Engineer: The target is a tail fiber assembly protein from Rahnella: MKIQSYGPFTVRNKLTDEELTLAQNHGIVFIEDTHGNDWYQLQKRFSKDTLKIVYEESNGLIISASHDASTLWPQSFCITELKEFTDNFTLPVSGGNWTFDGNKIVARVYTPLENQEIADEKKRELLDKATNIITPLQDAKELAMASEDELVTLKDWMIFRILVNRIDTSTAPDITWPEIPA

The starting nanobody, numbered sequentially along its chain, is: QVQLVESGGGLVQAGGSLRLSCAVSGRILYIGLMGWFRQAPGKEREFVATILWDSGKTLYADSVKGRFTISRDTAKNMVFLQMNSLKIEDTALYYCAVQPAGGPINMNDPNEMQYWGQGTQVTVSS

Folding the sequences together gives this model.
């Protein structure tokens, strides 16, 4: 099994007059790998049927992937093409869930700190959502303008917000999130 | 959940200066391109200035070249726009935008920017 990789790519500043016009007028950027391979020319050399992955050289973190190389931009990263990959891999690549080990795509192993950061973000999002729902209902209750249905909804969301607030994210990823009220 | 928060807008007399700031928060692996676009009432959103994150290469719209300066703080994931010699036609809602690394890069095309801020108003009076 042969894996040809290219990169890392850097911005090429030595431009022809035509290239300079493209850069200045049309926002086009030119990049090259460590051997001087231009990205726009190199992408034409890839097979149509392969998956191209853009990954960080130092840790293999896959930051983007596509069967169409023209949708990728490997500046500061490496790129390779793969004919086959594991059943569990899915597109689009987001959130940094995958790494390249030099031969294949593997699931990323998250550190405890990273797991806690993900949980902290979810907790913040759920608290904000609850507060946005609660605030106008609480106003309606205080002004004696709330319907019976609104009072039930208010109570359900207040309970939800209390439960989310009490979650200890340091136990991530082993967290049981409360169900969102109906 | 990537959020961009702009600040620094306001009311200023023609010829004056303002400095806009934008911070990226939330989970973004790497920034590829970041910058500023603006929209005046009844007009299309237009390119103002962008900066390639790793190299620091900049591009400016012709209408602002020489008057505006884009800069970045890579440690804080912030971008700035120093606006000098402001004109009435600079009045607009100014948006910060970011394109993550790995996806397509075009330095003056707003359609290539994945995440947008809510905007900060700049109003230039005579």

Analyst: All structures and binding outcomes here come from computation, and none is measured.

Engineer: What happens with serine in place of the binder's Gly26 and valine in place of its Ile105?

Analyst: Gly26, in CDR1, grazes target Glu121, while Ile105, in CDR3, rests against target Trp73. Computed binding falls sharply, with no reliable pose. Valine may cover the tryptophan less well, or the loop may need glycine's flexibility.

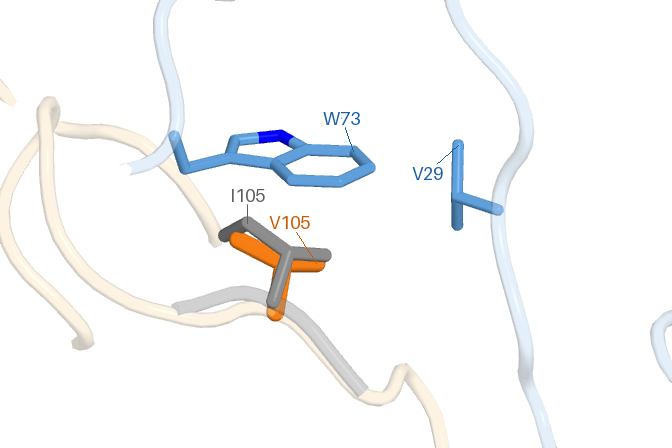
Valine in place of Ile105 near Val29 and Trp73, with the old side chain gray, the new orange and the target blue. The close-ups each come from a single predicted structure, whose polar contacts are dashed; some don't hold up in repeat predictions, and the text doesn't count them.

Engineer: And asparagine in place of Tyr30, with phenylalanine in place of Asn106?

Analyst: Tyr30 hydrogen-bonds to target Glu56 and lies against its Ile63 and Phe77. Asn106 bonds to the target's His26 backbone and touches its Gly27. This variant is expected to be a much weaker binder. Its placement is uncertain, and either mutation could be responsible.

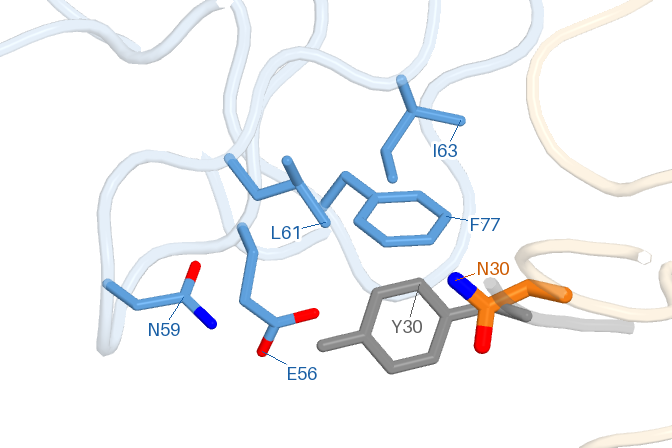
Asparagine in place of Tyr30, with target Glu56, Ile63 and Phe77.

Engineer: How about threonine in place of Pro104 and serine in place of Met107, both in CDR3?

Analyst: Pro104 sits against target Thr71. Met107 shares a backbone hydrogen bond with target Gly27 and packs against it and target Val29. The pair is predicted to weaken binding greatly, leaving no dependable pose. Lost loop rigidity and nonpolar surface could both matter.

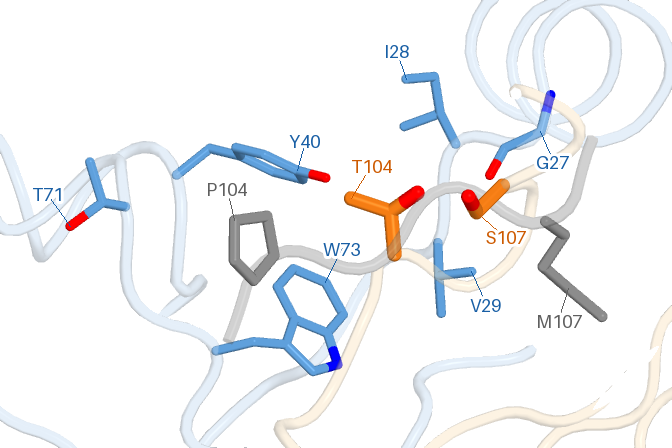
Threonine and serine in place of Pro104 and Met107, overlaid on the baseline pose near target Gly27, Val29 and Thr71.

Engineer: What about alanine in place of Ser55 and isoleucine in place of Asn106?

Analyst: Ser55, in CDR2, skims target Val11 and Gln75, and Asn106 bonds to the target's His26 backbone. Computed binding goes up, and this variant becomes the baseline. Ala55 stays marginal, while Ile106 keeps the contact with target Gly27 but gives up the hydrogen bond. Less polar side chains may cost less to shield from water, though neither mutation can be credited alone.

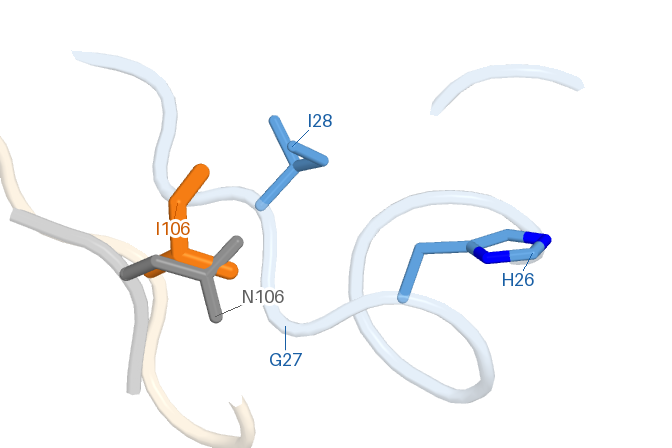
Isoleucine in place of Asn106, with target His26, Gly27 and Ile28.

Engineer: Building on that, leucine in place of Arg27 and tryptophan in place of Leu29?

Analyst: In this baseline's CDR1, Arg27 only brushes target Ile118, and Leu29 leans on target Gly96. The variant underperforms in silico. Neither new residue holds a lasting contact, although binder Tyr30 picks up target Leu61. Tryptophan may be too bulky for leucine's spot.

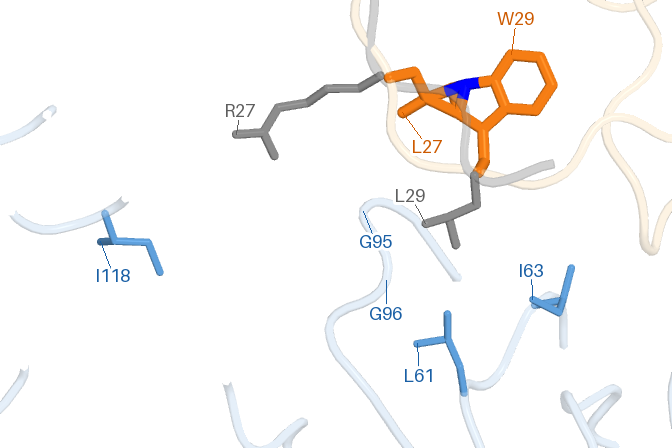
Leucine and tryptophan in place of Arg27 and Leu29, near target Gly96 and Ile118.

Engineer: What does asparagine in place of Tyr30 do alone?

Analyst: It replaces the ring that spans target Glu56, Ile63 and Phe77. The result is predicted to bind far more weakly. Only the Phe77 contact survives, suggesting that asparagine is too short to reach the glutamate.

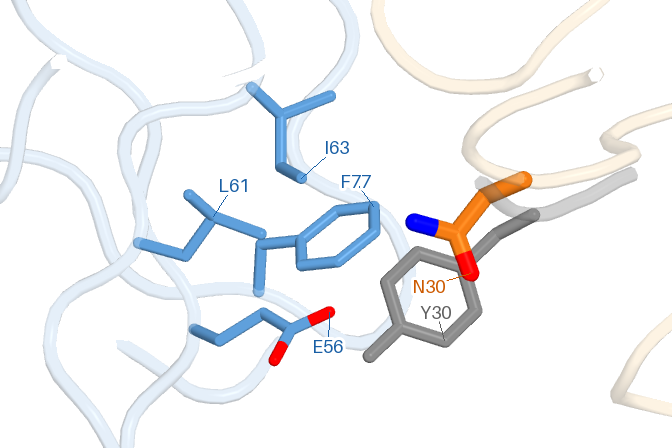
Asparagine in place of Tyr30, beside target Glu56, Leu61, Ile63 and Phe77.

Engineer: And leucine in place of Asn108?

Analyst: This CDR3 asparagine hydrogen-bonds to the target's Asn25 backbone and touches its His26. Computed binding drops steeply. Leucine packs against target His26 and Gly27 but cannot supply the bond, and binder Tyr30 also loses its bond to target Glu56. The amide probably helps position the whole binder.

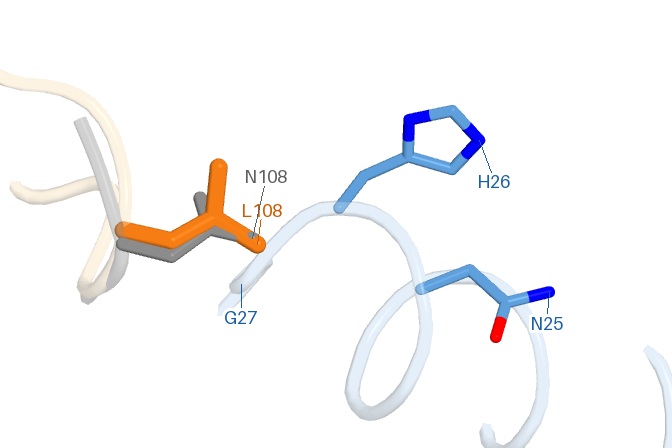
Leucine in place of Asn108, with target Asn25, His26 and Gly27.

Engineer: Tyrosine in place of Met107?

Analyst: The methionine nestles against target Gly27 and Val29. This is expected to be a far weaker binder, with no trustworthy pose. A rigid ring may not fit where a flexible chain does.

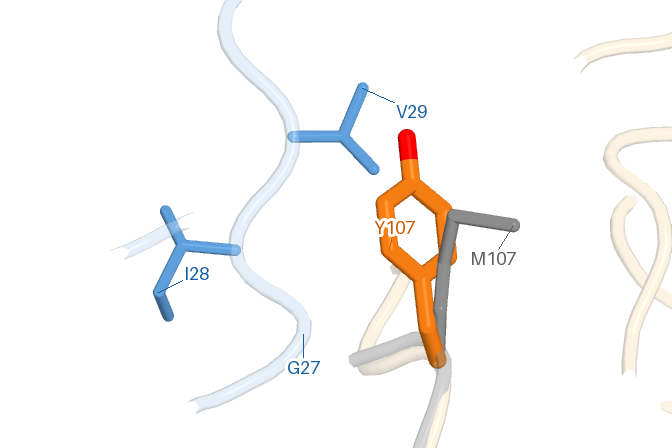
Tyrosine in place of Met107, overlaid on the baseline pose near target Gly27, Ile28 and Val29.

Engineer: What about asparagine in place of Gly102?

Analyst: The backbone of this CDR3 glycine hydrogen-bonds to target Ser64 and the target's Trp73 backbone. Computed binding is about unchanged, so the baseline stays. Asn102 merely grazes target Ser64 and Thr71, and binder Ala101 slips off target Phe77. The contacts don't explain why these losses cost so little.

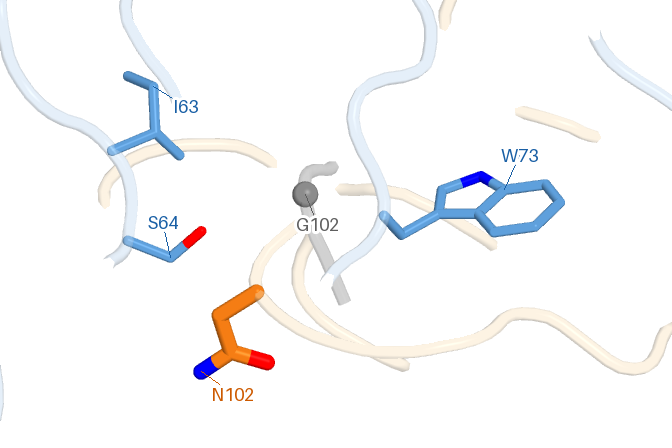
Asparagine in place of Gly102, with target Ile63, Ser64 and Trp73.

Engineer: In CDR2, tyrosine in place of Leu52 and serine in place of Asp54?

Analyst: Leu52 meets target Val29, and Asp54 hydrogen-bonds to target Ser76. Together the mutations are predicted to weaken binding severely, and no clear pose emerges. Tyrosine might crowd the valine, or serine might fall short of its partner.

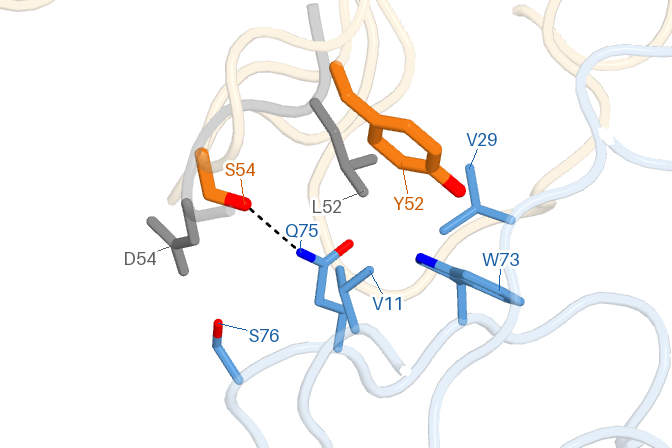
Tyrosine and serine in place of Leu52 and Asp54, near target Val29, Trp73 and Ser76.

Engineer: Tyrosine in place of Leu59, with alanine in place of Gly102?

Analyst: Leu59, in CDR2, lightly touches target Ala23, Gln24 and Gly27, while Gly102 bonds to target Ser64 and Trp73. The variant badly underperforms in silico. Tyr59 gains packing and backbone hydrogen bonds at target Gln24 and Gly27, but Ala102 loses glycine's bonds, and binder Ala101 and Ile106 lose their packing. Since asparagine is tolerated at 102, the tyrosine may be displacing CDR3, though that isn't isolated.

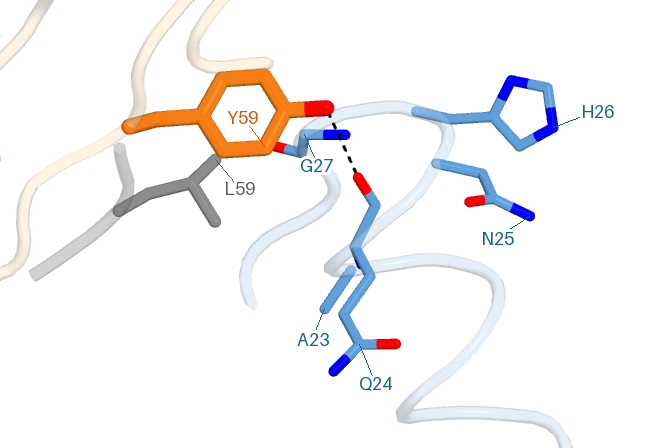
Tyrosine in place of Leu59, with target Ala23, Gln24 and Gly27.

Engineer: How does tryptophan in place of Tyr30 fare?

Analyst: Tyrosine offers its hydroxyl to target Glu56 and its ring to target Ile63 and Phe77. Computed binding goes down. Tryptophan retains only Phe77, so an aromatic ring seems insufficient without a donor that reaches the glutamate.

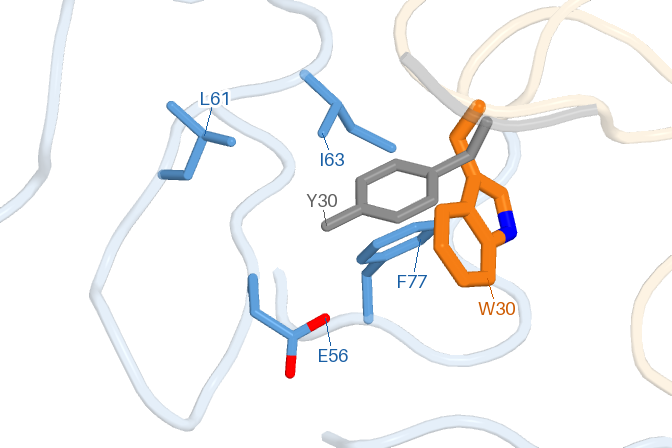
Tryptophan in place of Tyr30, with target Glu56, Ile63 and Phe77.

Engineer: Asparagine in place of Asp54?

Analyst: The aspartate accepts a hydrogen bond from target Ser76. The variant is predicted to bind about as tightly and isn't carried forward. Asparagine keeps the bond, so the negative charge appears dispensable.

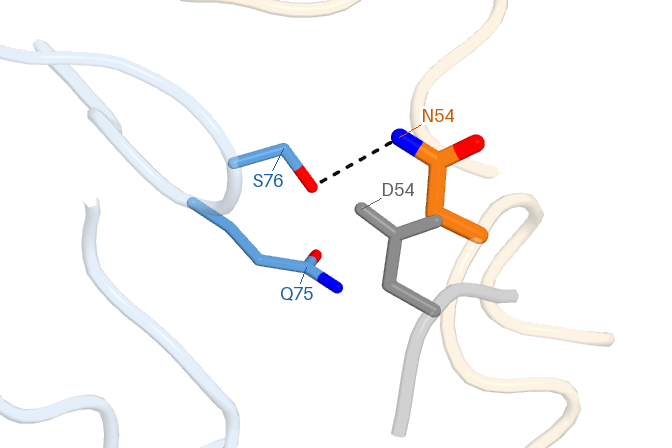
Asparagine in place of Asp54, with target Gln75 and Ser76.

Engineer: And histidine in place of Met107?

Analyst: Again, methionine covers target Gly27 and Val29. Computed binding plunges, and the pose is unresolved. As with tyrosine, a stiff, partly polar ring seems ill suited to this nonpolar spot.

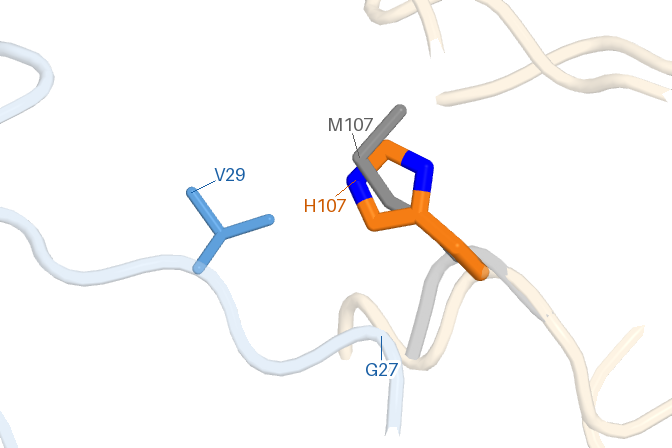
Histidine in place of Met107, overlaid on the baseline pose near target Gly27 and Val29.

Engineer: What about tryptophan in place of Arg27?

Analyst: The arginine makes only glancing contact with target Ile118. The variant performs on a par with the baseline in silico and isn't kept. Trp27 settles against target Gly95, while binder Leu29 shifts from target Gly96 to Ile63. This edge apparently trades contacts with little net effect.

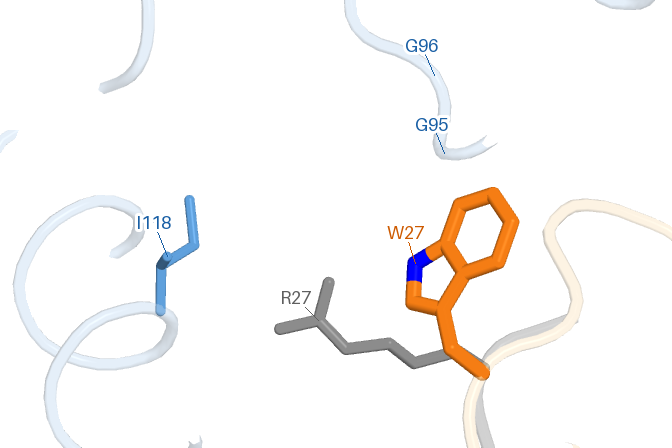
Tryptophan in place of Arg27, with target Gly95, Gly96 and Ile118.

Engineer: Arginine in place of Tyr30?

Analyst: Tyr30 still links target Glu56, Ile63 and Phe77. The mutation is predicted to strengthen binding, giving a new baseline. Arg30 forms a salt bridge with Glu56 and keeps the Phe77 contact, probably because its long chain can cross the ring and deliver a positive charge. Binder Leu29 gains target Ser94 and binder Leu52 gains target Trp73, although binder Gly102 loses its bond to target Ser64.

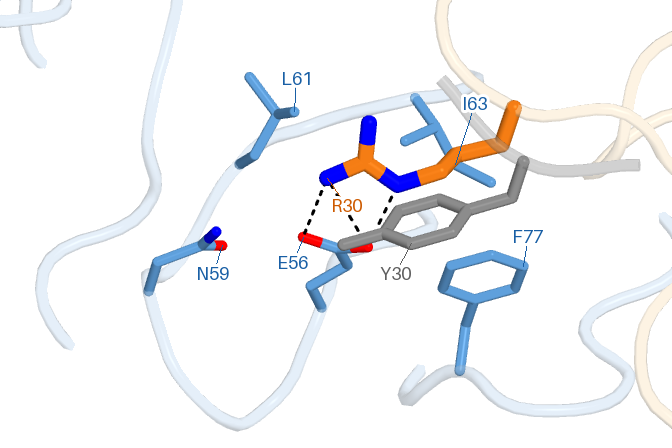
Arginine in place of Tyr30, with target Glu56, Ile63 and Phe77.

Engineer: From there, asparagine in place of Arg30 and arginine in place of Gly103?

Analyst: Arg30 pairs with target Glu56 and lies against its Phe77, while Gly103, in CDR3, skirts target Ser64, Thr71, Leu72 and Trp73. The variant is predicted to bind more weakly. Both new residues make only faint contact, and the gains at binder Leu29 and Leu52 vanish, though Gly102 recovers its bond. Losing the salt bridge is a likely cause.

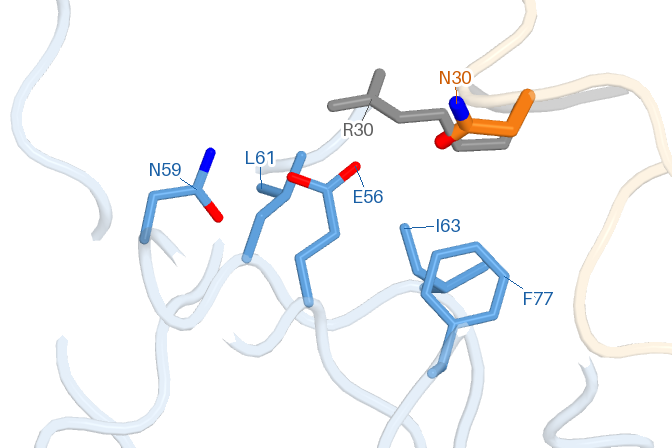
Asparagine in place of Arg30, with target Glu56, Ile63 and Phe77.

Engineer: And glutamine in place of Arg30, with phenylalanine in place of Gly102?

Analyst: Arg30 holds the salt bridge, and Gly102 bonds to the target's Trp73 backbone. Computed binding goes down sharply. Gln30 keeps target Phe77 but misses Glu56, and Phe102 loses the backbone bond. Binder Ala55 gains target Val11, but binder Leu29 loses its packing and Leu52 leaves Trp73. Lost charge and added bulk may both contribute.

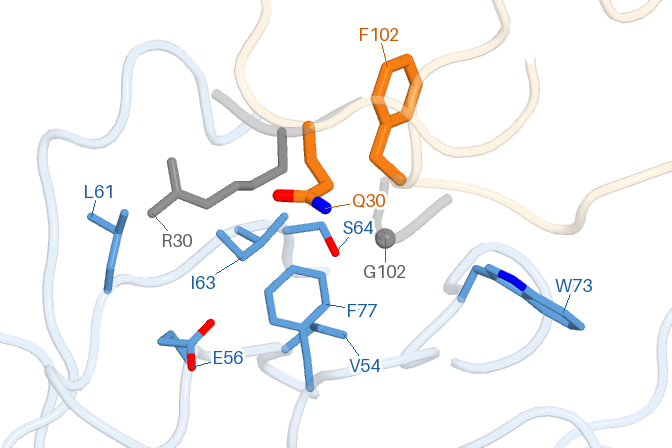
Glutamine and phenylalanine in place of Arg30 and Gly102, near target Glu56, Trp73 and Phe77.

Engineer: Which design comes out best overall?

Analyst: The one carrying Arg30, Ala55 and Ile106. It has a confidently modelled interface and is expected to be a much stronger binder than the start: QVQLVESGGGLVQAGGSLRLSCAVSGRILRIGLMGWFRQAPGKEREFVATILWDAGKTLYADSVKGRFTISRDTAKNMVFLQMNSLKIEDTALYYCAVQPAGGPIIMNDPNEMQYWGQGTQVTVSS

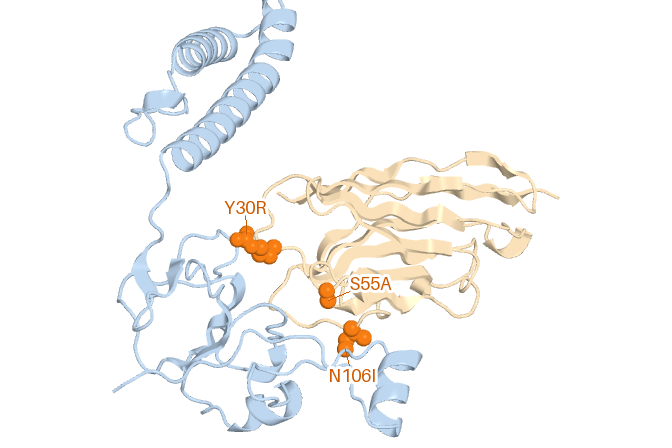
The final complex, with the target pale blue, the binder pale orange and the changed side chains as orange spheres.

Engineer: So what does this target want from a binder?

Analyst: The predictions favor a long side chain at binder position 30 that lies against target Phe77 and bonds to Glu56, with arginine ahead of tyrosine. In CDR3 they favor flexible, nonpolar Met107 against target Gly27 and Val29, and the Asn108 amide at the target's Asn25 backbone. Position 54 suits a hydrogen-bonding partner for target Ser76, charged or neutral.

Ala55 and Ile106 are favored as a pair. Binder Leu29, Leu52, Pro104 and Ile105 supply nonpolar packing and look worth keeping, though each changes only alongside another mutation. Positions 27 and 102 tolerate tryptophan and asparagine respectively, without predicted gain.

The predictions argue against residues at 30 that miss the glutamate, tyrosine or histidine at 107, leucine at 108, and new contacts that come at the expense of CDR3's fit.